# Designing a minibinder against a Noviherbaspirillum DUF4399 protein

The target is a DUF4399 domain-containing protein from Noviherbaspirillum.

Target sequence: MCSSNSAAERTRPYVNEAKAVYFVNLRDGDKVTSPFRIAFGLVGMGIAPAGVRMENTGHHHLLINQKLTNEMLIKPIPFSEKYRHFARGETEATLDLPPGKHTLRLLFADADHKPYYISSKEVTVEVVARNGLSKKP

Starting binder sequence: QNYSRAELKRMLRRGIRRLRRFKARNPSQKTAAREIIDFSEDTVRDGNIVRMRVAIAYVRLFFAQQ

The predicted pose of the binder on its target:
């Protein structure tokens, strides 16, 4: 109620102007050794475990070597090694991936299955053998 | 269906046992199975009916894909 008008005097629903998910510690083209930690960022939403019905909340999902499809926006995402669900509200994970290039993308789903699926940019990381990083000039 | 809290816990504990057996027999899927197990155990401990129904749905979806 400070200098701004009260939102209680409006009939409009609460609206976030921007919503995003992103990788905190990972950039496209990064080289890592396995296992490696990834941290998840969030803008404009709160985190809640799956099944907690609270407005403007949800939890992270991770696609590993998978493309984001329109089906994922309207149907439950599969549970597998390639479709990770952070249903406990986790904001980080440790990945153990074989050497080679891997694509990673975050997807945020509303805990009440609202239509807002918010996704990150896809990042490609290269998992190198432990000695690979020590060979740099 | 209007399952009681006790019935949902029983159903979910059965699902957790099934997931543990699956995980033991399928090491390539052990991380996904562990994540569903951990979430499911949280919901049993919590006793929240909505969360337990979500956990049961996740168990069913996981096995429908196998």
């Amino acid at each position: 109620m400070c200098s701004s008008n009260s939102a209680a005097e409006r009939t409009r629903p609460y609206v976030n102007e921007a919503k995003a998910v992103y990788f905190v510690n990972l950039r496209d083209g990064d080289k890592v050794t396995s296992p490696f930690r990834i941290a998840f960022g969030l803008v404009g939403m709160g985190i809640a475990p799956a099944g907690v019905r609270m407005e403007n909340t949800g939890h992270h999902h991770l696609l590993i070597n998978q493309k984001l499809t329109n089906e994922m926006l309207i149907k439950p995402i599969p549970f597998s090694e390639k479709y990770r669900h952070f249903a406990r509200g986790e904001t980080e994970a440790t990945l153990d991936l074989p050497p080679g290039k891997h694509t990673l993308r975050l997807l945020f789903a509303d805990a009440d299955h609202k239509p807002y699926y918010i996704s990150s940019k896809e990042v490609t990381v290269e998992v190198v053998a432990r000695n690979g990083l020590s060979k740099k000039p | 269906q209007n399952y009681s809290r006790a019935e949902l816990k029983r159903m979910l504990r059965r699902g957790i046992r099934r997931l543990r057996r699956f995980k033991a027999r399928n090491p390539s899927q052990k991380t996904a199975a562990r994540e569903i197990i951990d979430f499911s155990e949280d919901t049993v401990r919590d006793g929240n009916i909505v969360r337990m129904r979500v956990a049961i749905a996740y168990v069913r979806l996981f096995f429908a894909q196998q």

Every structure and binding outcome described here is a computational prediction, not a measurement.

## Trial 1: Gln29→Glu + Tyr58→Phe

With Gln29→Glu + Tyr58→Phe, the design is expected to be a much weaker binder than the parent sequence, meaning the best design so far. In the parent, binder Gln29 on helix 2 grazes target Glu81, and Tyr58 on helix 3 rests against target Ala50 and Phe79. The variant has no reliable pose. Placing an acid near Glu81 may cause repulsion, but that cannot be separated from removing the tyrosine hydroxyl.

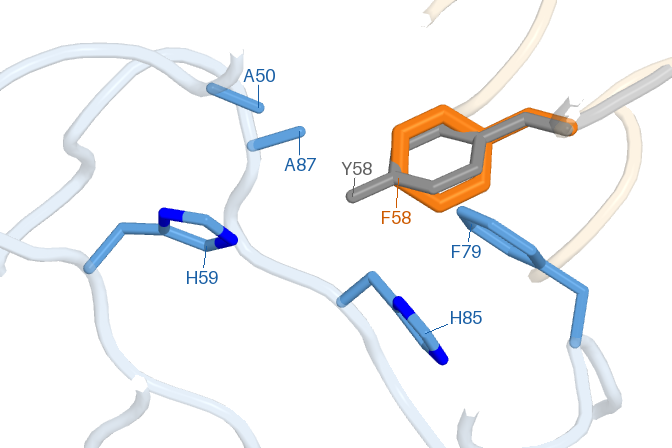
Tyr58→Phe near target Ala50, Phe79 and Ala87, with the variant overlaid on the parent's pose (old side chain gray, new one orange, target residues blue). Here and below, any dashes link polar atoms that lie close in one sampled model; some don't hold up in repeat predictions, and the text doesn't count them.

## Trial 2: Phe39→Tyr

Phe39→Tyr is expected to give a much weaker binder. The parent's ring, on helix 2, lies against target Ala50, Ala87 and Arg88. Tyrosine adds only a hydroxyl, yet in this sequence the complex becomes uncertain, and the contacts do not explain why.

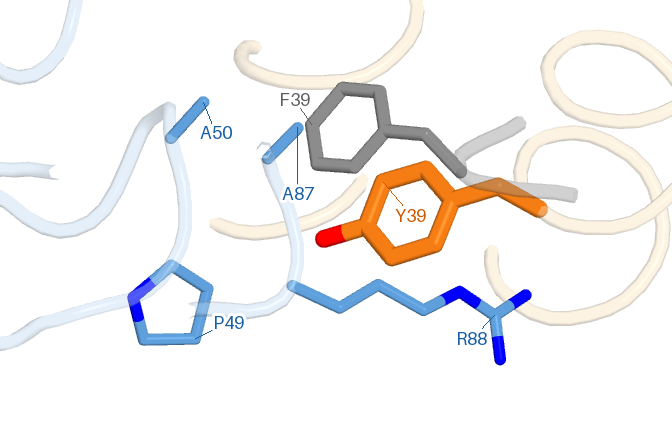
Phe39→Tyr beside target Pro49, Ala50, Ala87 and Arg88.

## Trial 3: Arg51→Gln

A much weaker binder is also expected from Arg51→Gln. Binder Arg51, on helix 3, hydrogen-bonds to the backbone of target Ala50 and leans on target Gly51. No dependable pose emerges with glutamine, which is shorter and uncharged and may be unable to hold this loop.

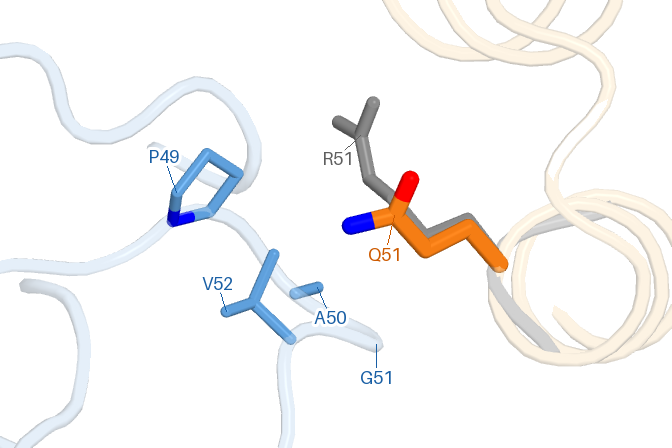
Arg51→Gln overlaid on the parent's pose, near target Pro49 through Val52.

## Trial 4: Arg14→Glu + Phe39→Tyr + Leu61→Thr

The combination Arg14→Glu + Phe39→Tyr + Leu61→Thr is expected to bind much more weakly. Binder Arg14, on helix 1, has no lasting target contact, and Leu61, on helix 3, only brushes target Pro76 and Ile77. The placement is again uncertain, so the added mutations do not rescue Tyr39 here. The parent sequence is still the starting design.

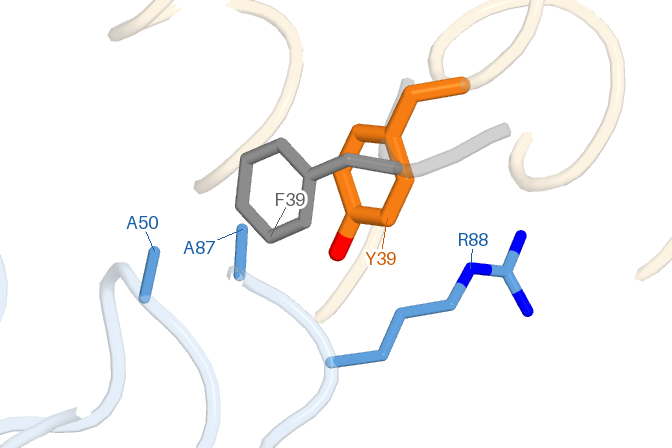
Phe39→Tyr with target Ala50, Ala87 and Arg88.

## Trial 5: Thr31→Ala + Asp38→Ala + Tyr58→Met

Thr31→Ala + Asp38→Ala + Tyr58→Met yields what is expected to be a stronger binder, and becomes the parent sequence. On helix 2, binder residues 31 and 32 lose their backbone hydrogen bonds to target Glu81. Ala38 still packs against target Arg88, although the aspartate's salt bridge is gone.

Binder Met58 gives up target Ala50, keeps Phe79 and reaches Ala87 and His113. Elsewhere, binder Leu61 and Gln65 settle against target Phe79, and Pro27 meets target Asp96. A flexible methionine may fit this surface better than a rigid ring, though no mutation can be credited alone.

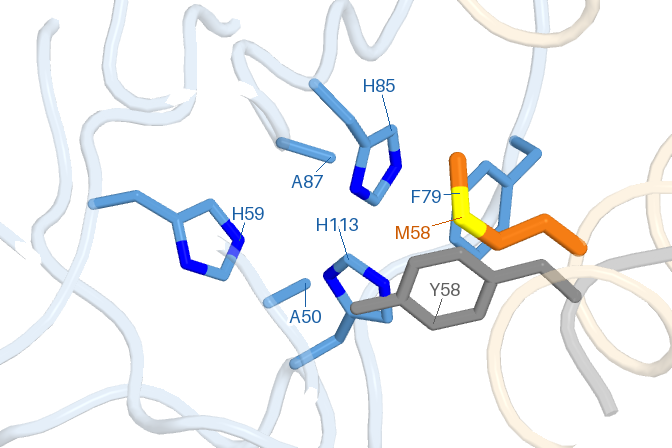
Tyr58→Met among target Ala50, Phe79, Ala87 and His113.

## Trial 6: Ala32→Tyr + Ala38→Ser + Phe39→Leu

After Ala32→Tyr + Ala38→Ser + Phe39→Leu, the expectation is a much weaker binder. In the parent's helix 2, Ala32 skims target Ser80, Glu81 and Arg84, while residues 38 and 39 both lean on target Arg88. The variant cannot be placed with confidence. Tyrosine may crowd position 32, or leucine may cover Arg88 less well than a flat ring does.

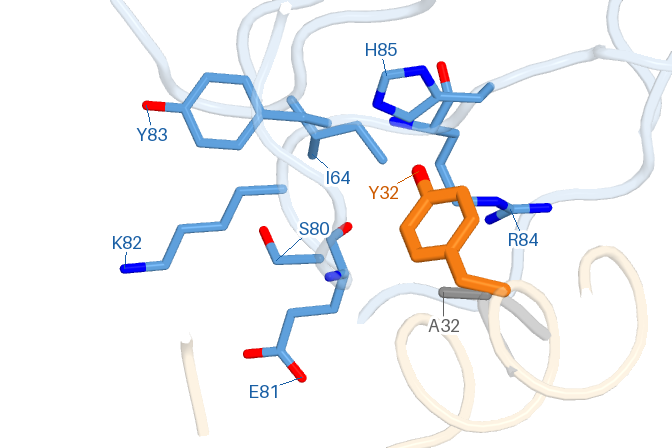
Ala32→Tyr overlaid on the parent's pose, near target Ser80, Glu81 and Arg84.

## Trial 7: Ser28→Glu + Arg51→Leu + Val54→Thr

Ser28→Glu + Arg51→Leu + Val54→Thr is expected to make the design a much weaker binder. In the parent, Ser28 hydrogen-bonds to the backbone of target Asp96, Arg51 bonds to that of target Ala50, and Val54 lightly touches the same Ala50 loop. No clear pose remains. Glutamate could be repelled by Asp96, and leucine's side chain cannot hydrogen-bond, so either might be responsible.

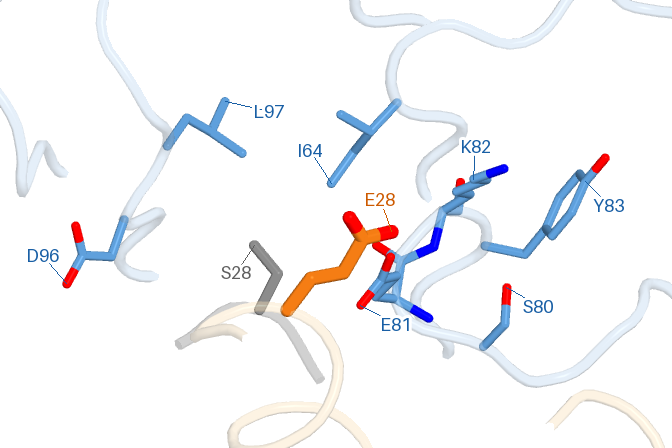
Ser28→Glu overlaid on the parent's pose, near target Glu81, Asp96 and Leu97.

## Trial 8: Phe39→Glu

With Phe39→Glu alone, a much weaker binder is expected. Glutamate could in principle pair with target Arg88, but no reliable complex forms. The site probably needs a broad ring against target Ala50, Ala87 and Arg88 more than it needs a complementary charge.

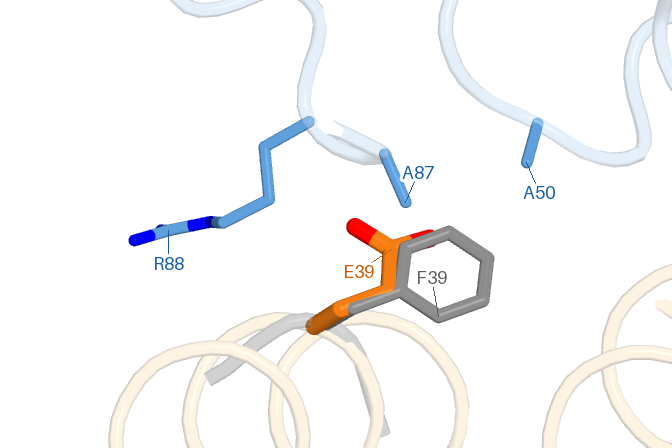
Phe39→Glu overlaid on the parent's pose, beside target Ala50, Ala87 and Arg88.

## Trial 9: Ala31→Ile + Val50→Glu + Met58→Tyr

The variant carrying Ala31→Ile + Val50→Glu + Met58→Tyr is expected to be a far weaker binder. Binder Ala31 only grazes target Arg84, and binder Val50 does the same with target Gly51 and Arg53. Met58 is more closely engaged, against target Phe79, Ala87 and His113. Losing its fit is a plausible cause, but the pose is too uncertain to tell.

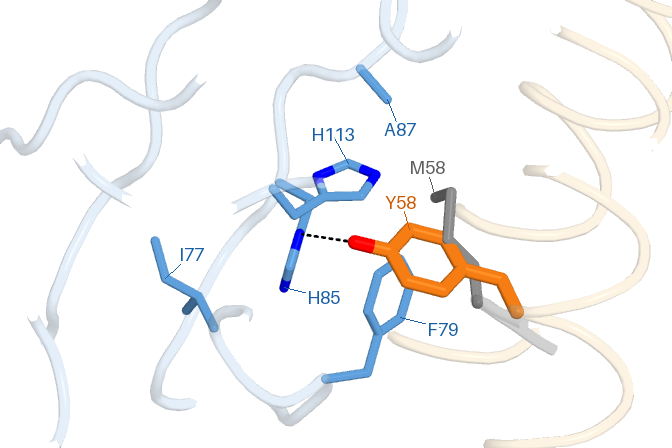
Met58→Tyr near target Phe79, His85, Ala87 and His113.

## Trial 10: Ile49→Pro + Val54→Thr + Phe63→Leu

A stronger binder is expected from Ile49→Pro + Val54→Thr + Phe63→Leu, and all three helix 3 mutations are carried forward. Where valine made only glancing contact, binder Thr54 packs against target Ala50 and Gly51. Binder Phe62 gains target Ser80, while Gln65 stops packing on target Pro78 and Phe79.

Threonine is close to valine in shape but more polar, which may suit a loop with exposed backbone. Positions 49 and 63 have no steady target contact before or after, though they could influence how the helix sits.

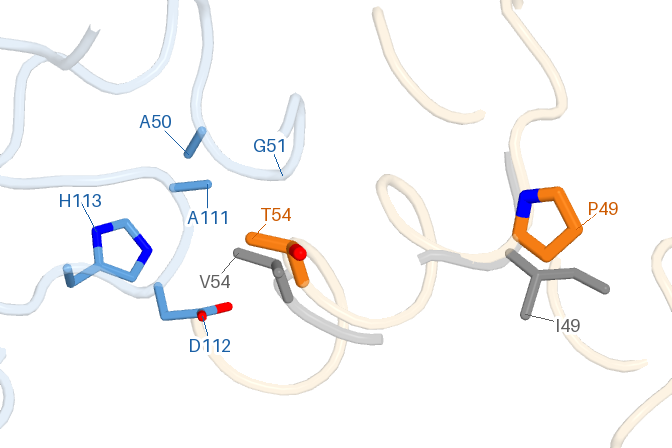
Val54→Thr and Ile49→Pro, with target Ala50, Gly51, Ala111 and His113.

## Trial 11: Leu61→Gln

Leu61→Gln is expected to produce a much stronger binder, which becomes the parent sequence. Both side chains pack against target Phe79, so the contacts do not explain the gain. One possibility is that glutamine keeps its methylene groups on the ring while offering water a polar tip.

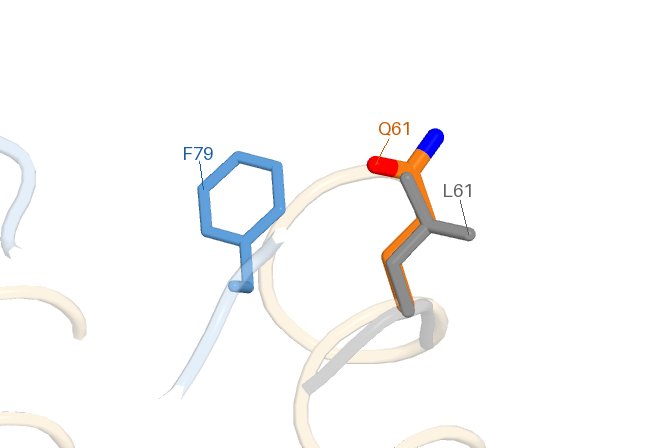
Leu61→Gln beside target Phe79.

## Trial 12: Gln29→Asn

For Gln29→Asn, the expected result is a much weaker binder. Binder Gln29 now packs against target Glu81, which asparagine, one methylene shorter, scarcely reaches. Binder Ala31 and Ala32 gain backbone hydrogen bonds to Glu81, and Arg51 meets target Pro49. However, binder Pro27 leaves target Asp96, and Ser28 loses a hydrogen bond to target Arg84. Glutamine's length may help hold the start of helix 2 in place.

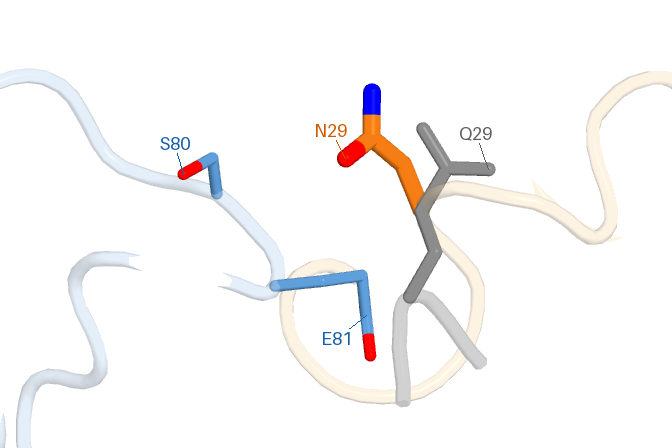
Gln29→Asn next to target Ser80 and Glu81.

## Trial 13: Asn26→Ser + Ile36→Phe + Met58→Ile

Together, Asn26→Ser + Ile36→Phe + Met58→Ile are expected to leave a much weaker binder. In the parent, the loop residue Asn26 lightly touches target Glu81, while Ile36 and Met58 both border target Phe79. The variant finds no convincing pose. A bulky ring at 36 and a branched side chain at 58 could each disturb the fit around Phe79.

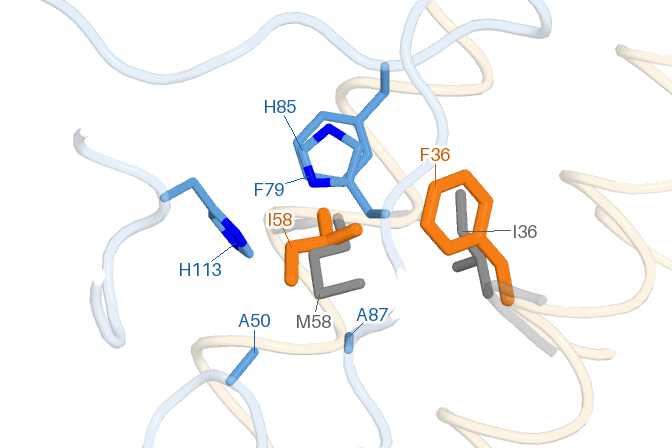
Met58→Ile and Ile36→Phe overlaid on the parent's pose, near target Phe79, Ala87 and His113.

## Trial 14: Ala31→Thr + Thr54→Val + Met58→Tyr

Restoring starting residues with Ala31→Thr + Thr54→Val + Met58→Tyr is expected to give a far weaker binder. Some contacts improve: binder Thr31 packs on target Arg84, Arg51 meets target Gly51, and Tyr58 keeps methionine's partners while hydrogen-bonding to target His113.

But binder Val54 loosens from target Ala50 and Gly51, Glu35 stops packing on target Arg84 and Phe86, and Gln65 loses its bond to the backbone of target Phe79. The new hydrogen bond apparently cannot offset a poorer fit along both helices.

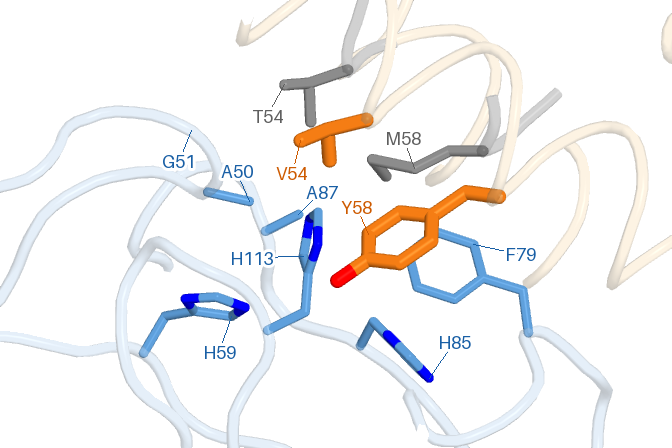
Met58→Tyr and Thr54→Val, with target Ala50, Gly51, Phe79 and His113.

## Trial 15: Asn26→His + Thr43→Ala

Asn26→His + Thr43→Ala is expected to be a much weaker binder than its parent. Binder position 26 loses its light touch on target Glu81, and position 43 has no steady contact either way. Binder Lys30 and Ala31 form backbone bonds to Glu81, but the Pro27, Ser28 and Glu35 contacts with target Asp96, Arg84 and Phe86, respectively, disappear. This resembles trial 12 and suggests a similar shift of helix 2.

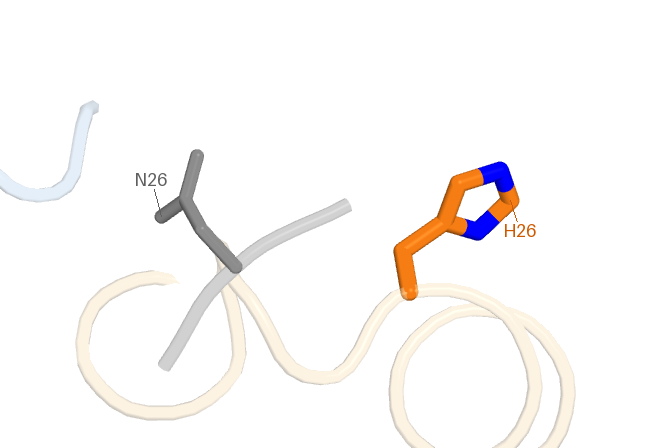
Asn26→His, with the parent overlaid on the new pose and no target residue near enough to draw.

## Trial 16: Arg34→Gln + Phe39→Tyr

With Arg34→Gln + Phe39→Tyr, the design is expected to be a stronger binder, and both mutations are kept. Binder Tyr39 retains the packing against target Ala50, Ala87 and Arg88 and adds a hydrogen bond to the Ala50 backbone. Binder Gln65 regains target Pro78, while position 34 has no lasting target contact before or after.

The same tyrosine fares badly in trials 2 and 4. The intervening mutations may have positioned its hydroxyl better, or Gln34 may help indirectly by removing positive charge from a helix that faces target arginines.

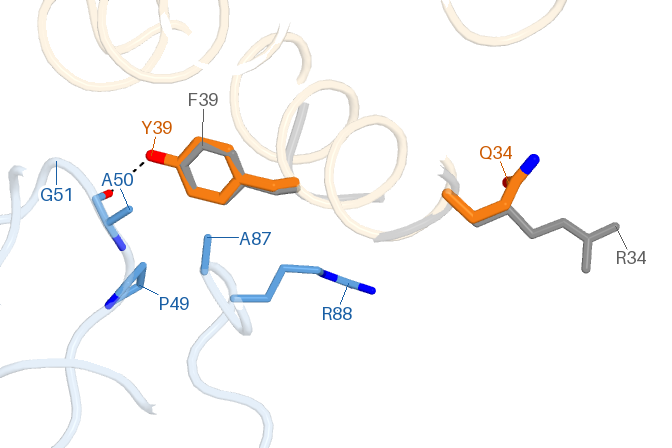
Phe39→Tyr and Arg34→Gln, with target Ala50, Ala87 and Arg88.

## Trial 17: Ser28→Gly + Ala32→Leu + Gln65→Leu

A far weaker binder is expected from Ser28→Gly + Ala32→Leu + Gln65→Leu. In the parent, Ser28 hydrogen-bonds to target Arg84, and Gln65 packs on target Pro78 while bonding to the Phe79 backbone. Neither replacement side chain can hydrogen-bond, and leucine adds bulk at 32. With the pose unresolved, their separate effects are unknown.

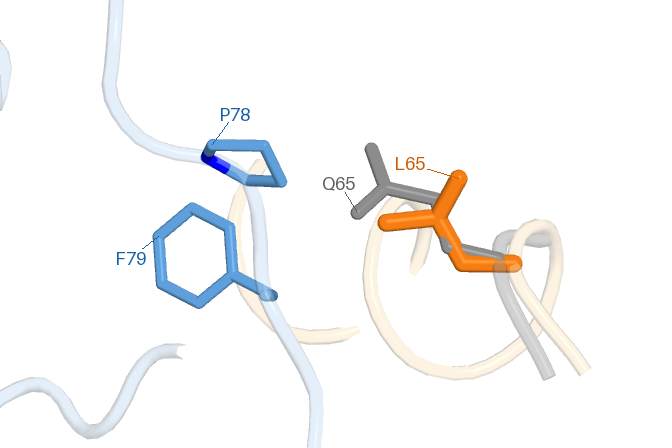
Gln65→Leu overlaid on the parent's pose, beside target Pro78 and Phe79.

## Trial 18: Asn26→His + Ala31→Asp + Gln65→Tyr

Asn26→His + Ala31→Asp + Gln65→Tyr is expected to result in a much weaker binder. Binder His26 loses the hydrogen bond that asparagine now makes to target Glu81. Asp31 bonds to Glu81 through its backbone but brings a like charge close. Tyr65 merely brushes target Ser80, giving up Pro78 and Phe79. The contacts lost in trial 15 by binder Pro27, Ser28 and Glu35 go again, so both ends of the interface appear to suffer.

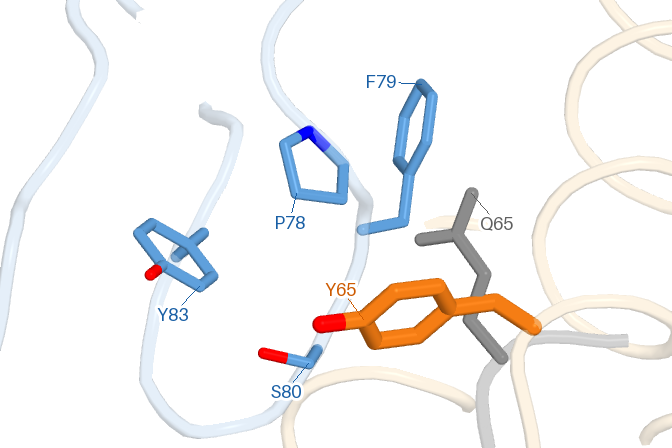
Gln65→Tyr near target Pro78, Phe79, Ser80 and Tyr83.

## The final design

The best design is that of trial 16, which carries the mutations of trials 5, 10, 11 and 16. It is expected to be a much stronger binder than the start, and its interface is predicted with confidence.

Final binder sequence: QNYSRAELKRMLRRGIRRLRRFKARNPSQKAAAQEIIAYSEDTVRDGNPVRMRTAIAMVRQFLAQQ

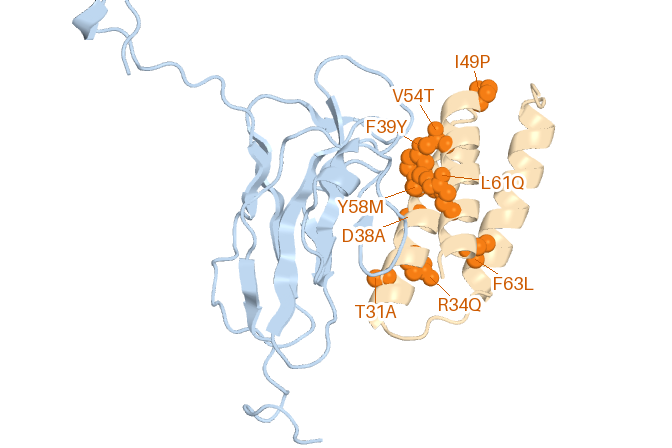
The final complex, with the target pale blue, the binder pale orange and side chains that differ from the start as orange spheres.

## What this target wants from a binder

The predictions favor surrounding target Phe79 with binder Ile36, Met58, Gln61 and Phe62, while Gln65 and Gln66 hydrogen-bond to its backbone. Glutamine at 61 is the clearest single gain, and designs with methionine at 58 fare better than those replacing it with tyrosine or isoleucine.

At target Ala50, Ala87 and Arg88, they favor an aromatic ring at binder position 39, with tyrosine succeeding only in the later sequence. Binder Thr54 and Arg51 cover the loop from target Ala50 to Val52. Binder Glu35 and Asp42 form salt bridges with target Arg84 and Arg88, whereas alanine suffices at 38.

Around target Glu81, Arg84 and Asp96, the favored arrangement is binder Asn26, Pro27, Ser28 and Gln29, with small residues at 31 and 32. The predictions discourage acids or added bulk in this stretch, shortening Gln29, replacing Arg51 or Gln65, and removing the ring at 39, although many of these changes are tested only in combination.